# Changes to a minibinder for a Sulfurimonas Hpt domain protein

The target is an Hpt domain-containing protein from Sulfurimonas.

Target sequence: MNYLINLKDIADELDFDVEDVEMIMDSFMEESKSNLKQLKIAVESNDIEQITQSSHAIKGSASNILLNDITSAAKEIEDNTREGNSIDYMGKYIKLEKLLQGLIDEE

Starting binder: FAELIEELPDLLQMALNTMDYAYRQNKAAGPPEKLSEAEMLAKLRDFFENRIVPQMGKKVRDYLAANN

Backbone model:
């Protein structure tokens, strides 16, 4: 994977080698593609529990590798579902998808 | 403690997912990149013991310091 973000900065902050961070990022991207698909389906079917679970999974993994923008976007979705709020979940999904697509040079 | 109860399982899950991913990629790899089973397991052990375990300890220490 060719990442558009500075993996060295993440590696320095976590006290990991860049190779470790790249391995984690590769795994994260595989996981996140699956979780995004589930999140989209859940939003389209108004399955609040699945929206919560899918957004939580993305938030947790993004947080651990310091992907702050993605963490915040996923947290917003998760928090609103837990508070019972009616927001534009499809719009929030689209923002999250764009942030994840922005990590890689395959668009 | 609620934050820590969430954060440590998330970190462990990330670590396990990463190790599973690396193991699967090695199984699909061909020479010269492919490591033997023993070499791959040693690499995963080193990753867990020398990167993940210290990070988990750091999260606990940081939490305790913030709550004194």
């Amino acid at each position: 994977m060719n990442y558009l973000i500075n993996l060295k900065d993440i590696a320095d902050e976590l006290d990991f080698d860049v190779e470790d961070v790249e391995m984690i990022m590769d795994s994260f991207m595989e996981e996140s593609k699956s979780n995004l698909k589930q999140l989209k389906i859940a939003v389209e079917s108004n399955d609040i529990e699945q929206i919560t679970q899918s957004s939580h999974a993305i938030k947790g993994s993004a947080s651990n590798i310091l992907l702050n923008d993605i963490t915040s976007a996923a947290k917003e979705i998760e928090d609103n579902t837990r508070e019972g709020n009616s927001i534009d979940y499809m719009g929030k999904y689209i923002k999250l998808e764009k942030l994840l697509q922005g990590l890689i040079d395959e668009e | 403690f609620a934050e820590l109860i969430e954060e440590l399982p998330d970190l462990l899950q990330m670590a396990l997912n990463t190790m599973d991913y690396a193991y699967r990629q090695n199984k699909a790899a061909g020479p010269p990149e492919k490591l033997s089973e023993a070499e791959m397991l040693a690499k995963l052990r080193d990753f867990f013991e020398n990167r993940i375990v210290p990070q988990m300890g750091k999260k606990v220490r940081d939490y305790l310091a913030a709550n004194n």

All structures here are predicted, and every binding outcome is computed from them rather than measured.

## Step 1: Q55Y

Gln55, in the binder's second helix, only grazes target Leu14 and Phe16. The Q55Y change is predicted to be about neutral for binding. The tyrosine rests against both hydrophobic residues, but that packing alone appears to add little. The starting design remains the reference, the best design so far.

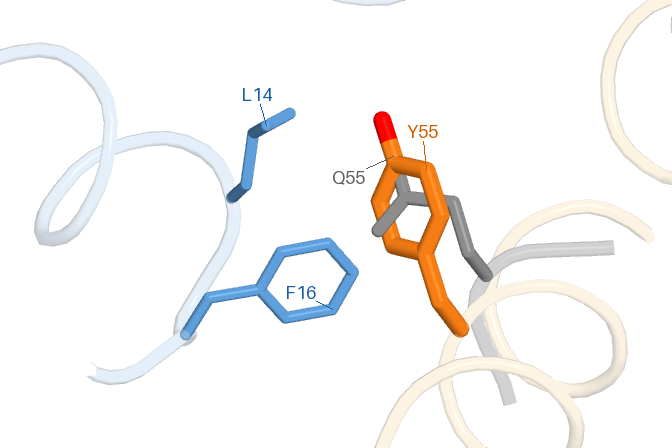
Q55Y beside target Leu14 and Phe16, with the old side chain gray, the new one orange and target residues blue. Here and below, any dashes link polar atoms that lie close in one sampled model; the text counts only contacts that most of the models share.

## Step 2: P9S and K58R

Neither Pro9 in the binder's first helix nor Lys58 in its second keeps a steady contact with the target. P9S with K58R leaves a stronger predicted binder, which becomes the reference.

Ser9 makes no lasting contact, while Arg58 hydrogen-bonds to the backbone of target Glu13. Binder Asp10 trades its backbone hydrogen bond with target Asn64 for a bond to target His56, and binder Lys59 now bonds to that asparagine. Arginine's reach may help, as may removing a proline from a helix, but the credit cannot be divided.

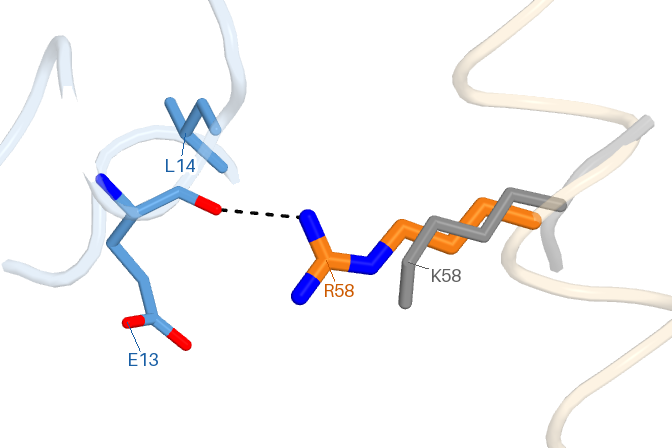
K58R with target Glu13 and Leu14.

## Step 3: E6A

Binder Glu6, in the first helix, lies against target His56 and near the like charge of target Glu78. For the E6A variant, predicted binding deteriorates. Alanine removes the repulsion but also loses the histidine contact, which is presumably worth more. Glu6 stays.

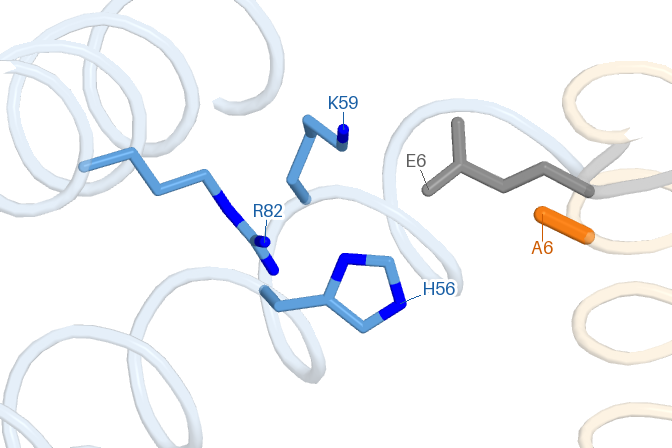
E6A with target His56, Lys59 and Arg82.

## Step 4: D10S, Y21A and R24N

All three positions lie in the binder's first helix. Asp10 hydrogen-bonds to target His56 and sits against Gly60, Tyr21 covers target Asp26, Ser27 and Glu30, and Arg24 forms a salt bridge with that glutamate. Under these changes, the interface is expected to become much weaker.

The variant cannot be placed reliably on the target. Shortening three contacting side chains probably removes too much support, though their individual shares are unknown. The reference stands.

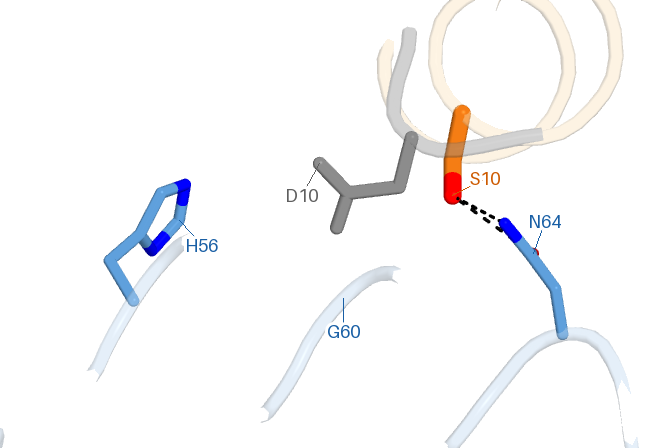
D10S with target His56, Gly60 and Asn64.

## Step 5: F47I

Phe47, in the binder's second helix, nestles against target Asp20, Met23 and Ile24. Relative to the reference, F47I is predicted to bind far worse, and no dependable arrangement of the complex emerges. Isoleucine is also hydrophobic, so the site seems to need the shape of the flat ring as well as its nonpolar character. Phe47 is retained.

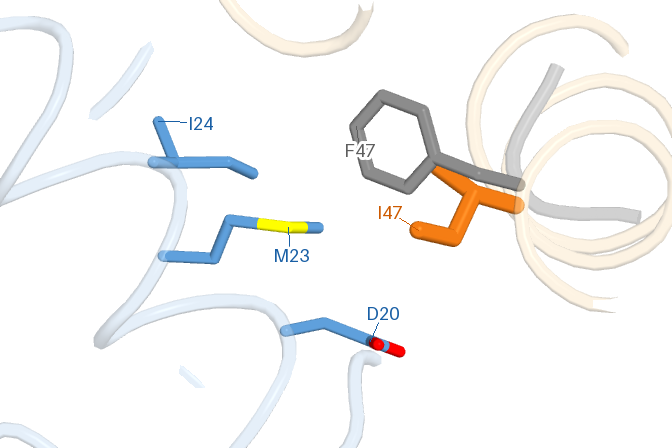
F47I with target Asp20, Met23 and Ile24.

## Step 6: Q55Y

This change returns in a binder now carrying Ser9 and Arg58, where Gln55 just brushes target Leu14. Here Q55Y helps predicted binding and joins the reference.

Tyr55 again meets target Leu14 and Phe16, but also hydrogen-bonds to the backbone of target Asn64. Binder Met14 gains contact with target Ile65, and binder Glu6 is no longer close to target Glu78. The hydrogen bond, absent in step 1, may explain the difference: a side chain's value can depend on the rest of the design.

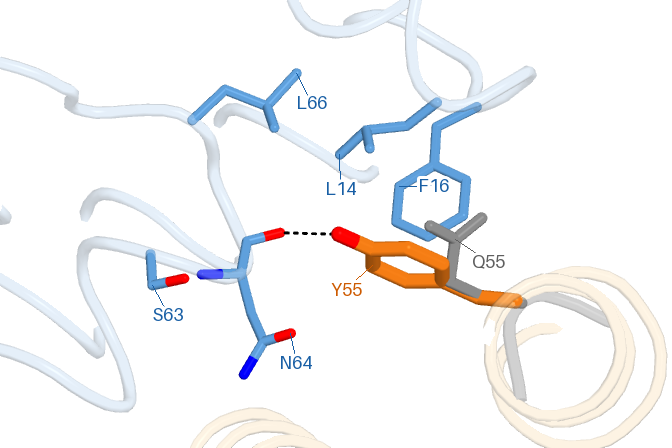
Q55Y with target Leu14, Phe16, Ser63, Asn64 and Leu66.

## Step 7: E7A and K59E

Binder Glu7, in the first helix, skims target Asn64, while binder Lys59, in the second, hydrogen-bonds to it. E7A with K59E leaves a much weaker predicted binder, and neither is kept.

Ala7 still skims the asparagine, but Glu59 has no steady partner. Binder Asp10 leaves target His56 and Gly60 for its earlier backbone bond with Asn64, and binder Leu11 loses its packing there. Replacing a hydrogen-bond donor with a negative charge beside an acidic target is a plausible cause, although E7A may contribute.

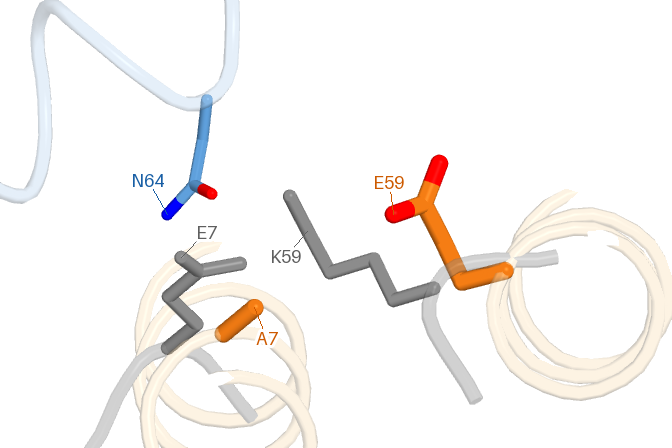
K59E and E7A with target Asn64.

## Step 8: Y55E and K59R

Binder Tyr55 contacts target Leu14, Phe16 and the Asn64 backbone, and binder Lys59 also bonds to Asn64. For the variant with Y55E and K59R, computed binding deteriorates sharply.

Arg59 preserves its hydrogen bond, whereas Glu55 hardly reaches target Leu14. Binder Met14, Asn17 and Arg58 also lose contacts with target Ile65, Glu31 and the Leu14 backbone, respectively. A carboxylate on a hydrophobic patch is the likelier culprit. The reference is unchanged.

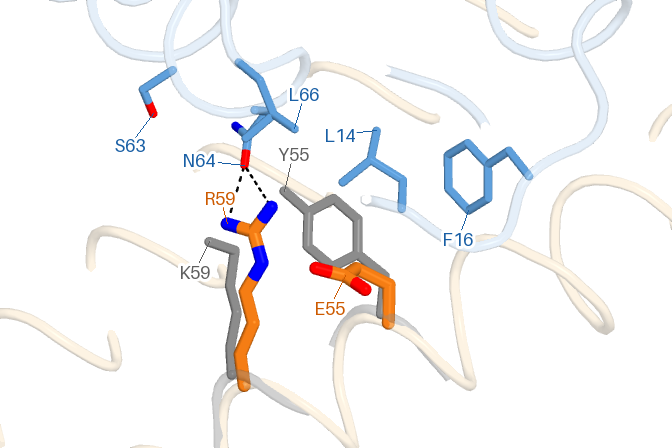
Y55E and K59R with target Leu14, Phe16, Ser63, Asn64 and Leu66.

## Step 9: A22L and F47W

Binder Ala22, in the first helix, touches target Met23, which Phe47 also contacts along with Asp20 and Ile24. Under A22L and F47W, the modelled interface becomes much weaker, so both are dropped.

Leu22 and Trp47 keep the hydrophobic contacts, and the tryptophan hydrogen-bonds to target Asp20. Binder Arg58 even gains a salt bridge with target Asp15. Yet binder Asp10 and Leu11 shift as in step 7, suggesting that extra bulk at one or both positions disturbs the seating of the first helix.

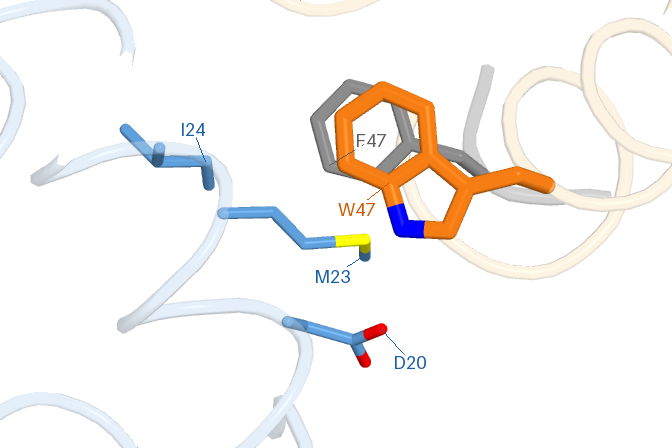
F47W with target Asp20, Met23 and Ile24.

## Step 10: M40I

Met40, in the binder's second helix, has no regular partner on the target. Relative to the reference, M40I is predicted to bind about the same and is not adopted. Ile40 also stays out of the interface. Binder Thr18 gains packing with target Ser27 and binder Glu6 again nears target Glu78, with no evident net effect.

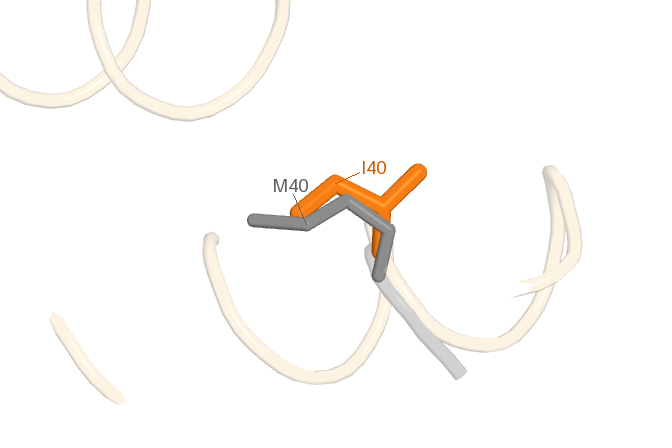
M40I, with no target residue near enough to draw.

## Step 11: Y55F

This step removes the hydroxyl of binder Tyr55, the residue that leans on target Leu14 and Phe16 and bonds to the Asn64 backbone. The Y55F change hurts predicted binding.

Phe55 keeps the packing but loses the hydrogen bond, and binder Thr18 picks up target Ser27. Together with steps 1 and 6, this suggests that tyrosine pays off when ring and hydroxyl are both engaged. Tyr55 stays.

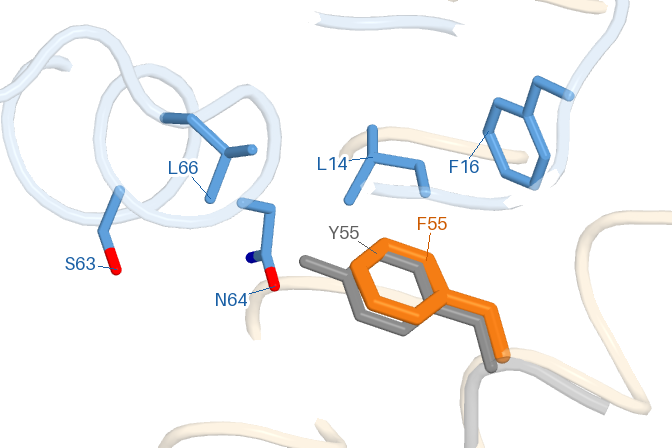
Y55F with target Leu14, Phe16, Ser63, Asn64 and Leu66.

## Step 12: D10S, R51L and K59P

Binder Asp10 and Lys59 hydrogen-bond to target His56 and Asn64, respectively. Arg51, in the binder's second helix, lies against target Phe16 and Asp20 and forms salt bridges with Asp17 and Asp20. D10S, R51L and K59P leave a far weaker predicted binder, whose position on the target is unresolved.

Leucine cannot pair with the aspartates, serine has less reach, and proline may distort the helix. Any of these could matter, and none is carried forward.

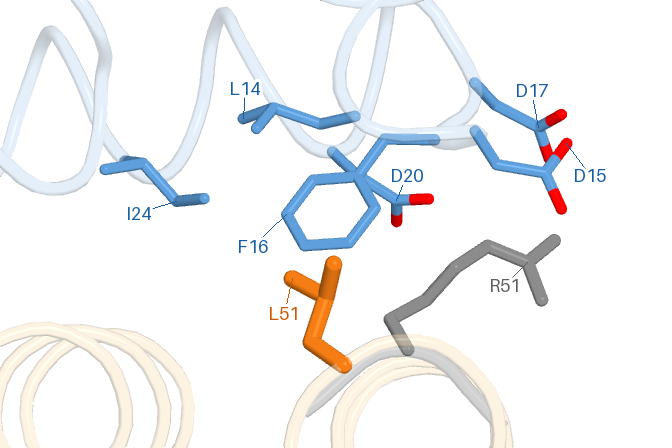
R51L, laid onto the earlier design's pose, with target Leu14, Asp15, Phe16, Asp17, Asp20 and Ile24.

## Step 13: D10E and R24H

Binder Asp10 engages target His56 and Gly60, and binder Arg24 pairs with target Glu30. For the variant with D10E and R24H, binding is expected to deteriorate.

Glu10 keeps the histidine bond but loses the glycine contact. His24, shorter than arginine and mostly uncharged, makes no salt bridge, and binder Asn17 loses packing with target Glu31. Either change could be responsible, and the reference holds.

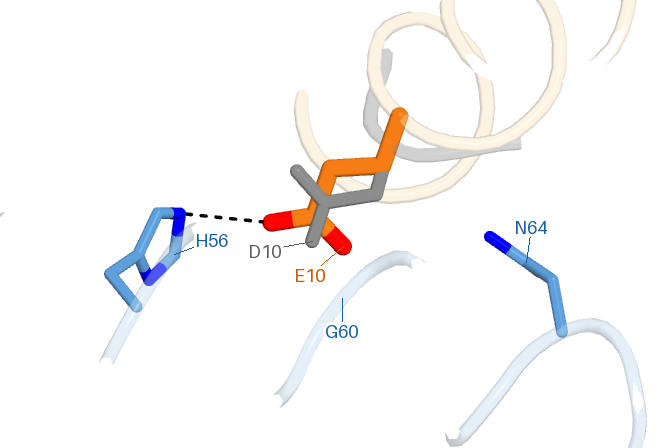
D10E with target His56, Gly60 and Asn64.

## Step 14: K43N

Lys43, in the binder's second helix, formed a salt bridge with target Glu19 at the start but now only grazes target Met23. Under K43N, the modelled interface becomes neither stronger nor weaker. Asn43 has no steady contact, and binder Glu6 moves near target Glu78. The lysine apparently had little to lose, and the change is not taken up.

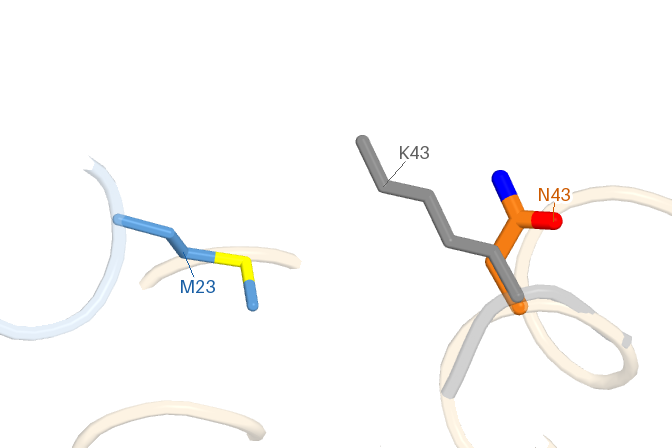
K43N with target Met23.

## Step 15: A2P, K27Q and M40I

Ala2 and Lys27 in the binder's first helix and Met40 in its second all lack steady target contacts. Relative to the reference, the triple variant is predicted to bind better, and it becomes the new reference.

The new residues also stay clear of the target. Binder Thr18 meets target Ser27 and binder Glu6 nears target Glu78, just as with the neutral M40I alone, so the contacts do not explain the gain.

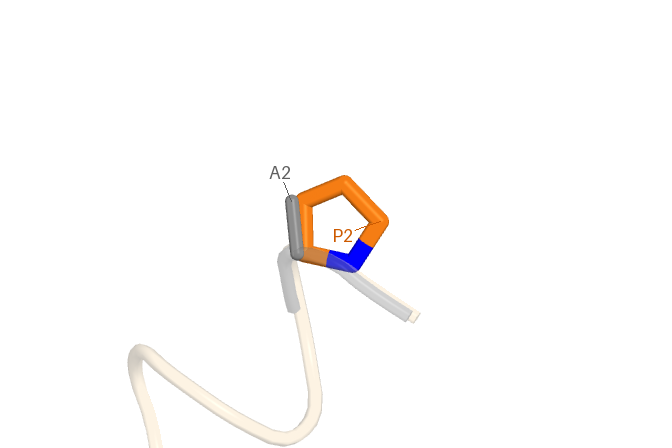
A2P, with no target residue near enough to draw.

## Step 16: I40M, R51K and Y55Q

Binder Ile40 is outside the interface, Arg51 engages target Phe16, Asp17 and Asp20, and Tyr55 contacts target Leu14, Phe16 and Asn64. The combined change hurts predicted binding and is set aside.

Met40 makes no contact. Lys51 keeps both salt bridges but loses packing with target Asp20, and Gln55 retains only target Phe16. Binder Met14 lets go of target Ile65, and binder Arg58 of the target Leu14 backbone. Losing the tyrosine is a likely contributor, given step 6.

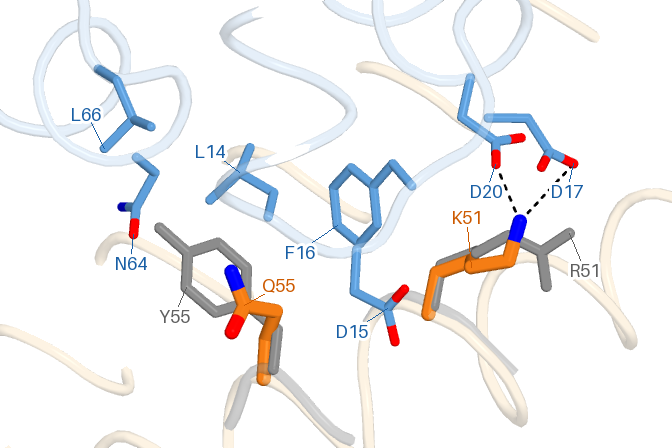
R51K and Y55Q with target Leu14, Asp15, Phe16, Asp17, Asp20, Asn64 and Leu66.

## Step 17: F47D and K59M

Binder Phe47 sits against target Asp20, Met23 and Ile24, and binder Lys59 bonds to target Asn64. F47D with K59M leaves a much weaker predicted binder, with no trustworthy placement on the target.

Aspartate would put a negative charge beside target Asp20 and two hydrophobic side chains, while methionine cannot donate the lysine's hydrogen bond. Step 5 suggests that losing the ring could suffice. Neither change is kept.

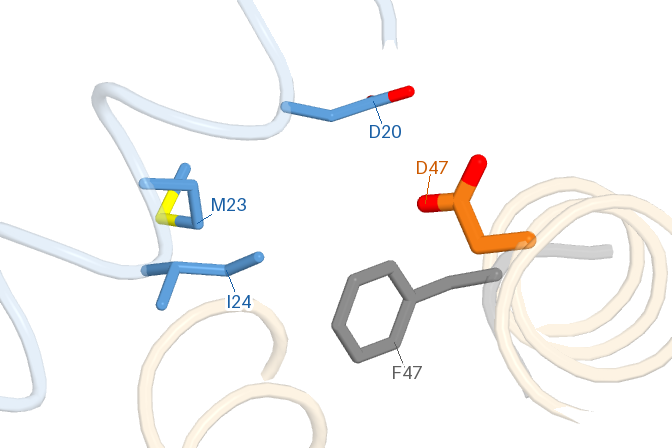
F47D with target Asp20, Met23 and Ile24.

## Step 18: R51K and Y55Q

With Ile40 left in place, this step again alters binder Arg51, beside target Phe16, Asp17 and Asp20, and binder Tyr55, beside target Leu14, Phe16 and Asn64. For this variant, predicted binding deteriorates, and the reference stands.

Lys51 maintains the salt bridges, but Gln55 scarcely reaches target Leu14. Binder Met14 again loses target Ile65, while binder Arg58 gains a bond to the target Glu13 backbone. The decline in step 16 thus does not seem to require I40M, though the lysine's own effect remains unknown.

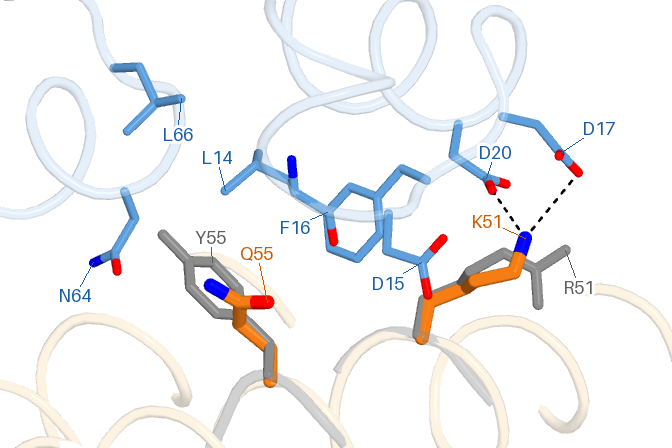
R51K and Y55Q with target Leu14, Asp15, Phe16, Asp17, Asp20, Asn64 and Leu66.

## Step 19: R24Y and Y55K

Binder Arg24 pairs with target Glu30, and binder Tyr55 spans target Leu14, Phe16 and Asn64. Under R24Y and Y55K, the interface is expected to become much weaker, and both are discarded.

Tyr24 finds no steady partner. Lys55 bonds to the backbone of target Leu14 and Asp15 and rests against Asp15 and Phe16, while binder Ile52 gains contact with that phenylalanine. Binder Glu6 and Asp10 both lose target His56, the aspartate returning to its backbone bond with target Asn64. The new contacts apparently cannot make up for those lost.

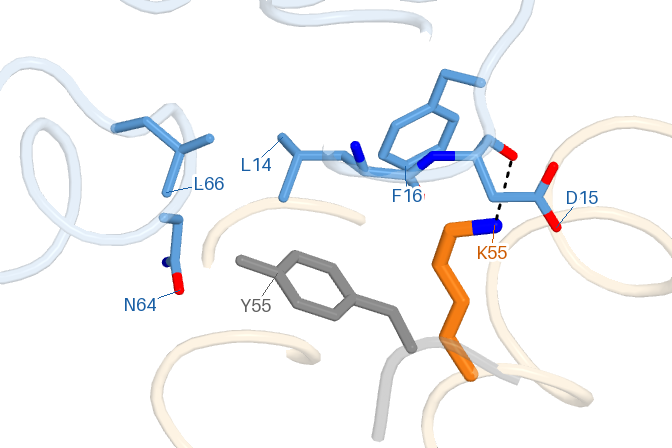
Y55K with target Leu14, Asp15, Phe16, Asn64 and Leu66.

## What the predictions favor

The best design is that of step 15, carrying A2P, P9S, K27Q, M40I, Q55Y and K58R. Its interface is modelled with confidence, and it is predicted to bind far better than the start.

Final binder: FPELIEELSDLLQMALNTMDYAYRQNQAAGPPEKLSEAEILAKLRDFFENRIVPYMGRKVRDYLAANN

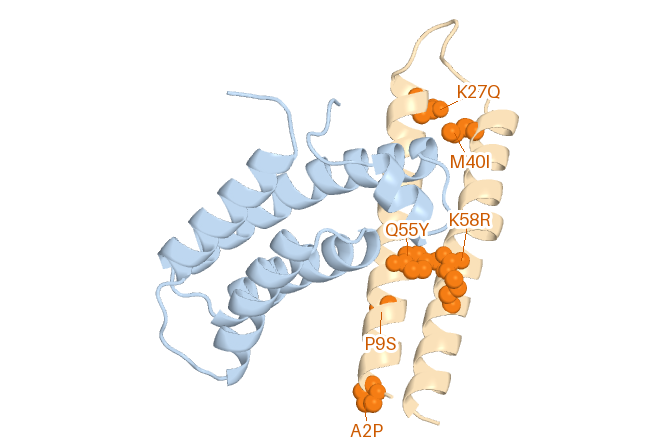
The final complex, with the target pale blue, the binder pale orange and side chains that differ from the start as orange spheres.

The predictions favor hydrophobic packing bordered by polar contacts. The clearest preferences on the binder are phenylalanine at 47, against target Met23 and Ile24, and tyrosine at 55, with its ring against target Leu14 and Phe16 and its hydroxyl at the Asn64 backbone. Binder Leu11, Met14, Thr18 and Tyr21 add packing along the first helix, though none was tested alone.

Around this core, the models favor positive side chains at binder positions 24 and 51, facing target Glu30 and the Asp17 and Asp20 pair, and hydrogen-bond donors at 58 and 59, facing the target Leu14 backbone and Asn64. Binder Asp10 and Glu6 suit target His56. Apart from Glu6, the evidence for these comes from combined changes. Binder positions 40 and 43 tolerate the substitutions tried.

The predictions argue against a branched side chain at binder position 47, removing the hydroxyl at 55, or trimming Glu6 to alanine to relieve a repulsion. Less directly, they disfavor added bulk near target Met23, charges at 47 or 55, and changes that pull the first helix away from target His56.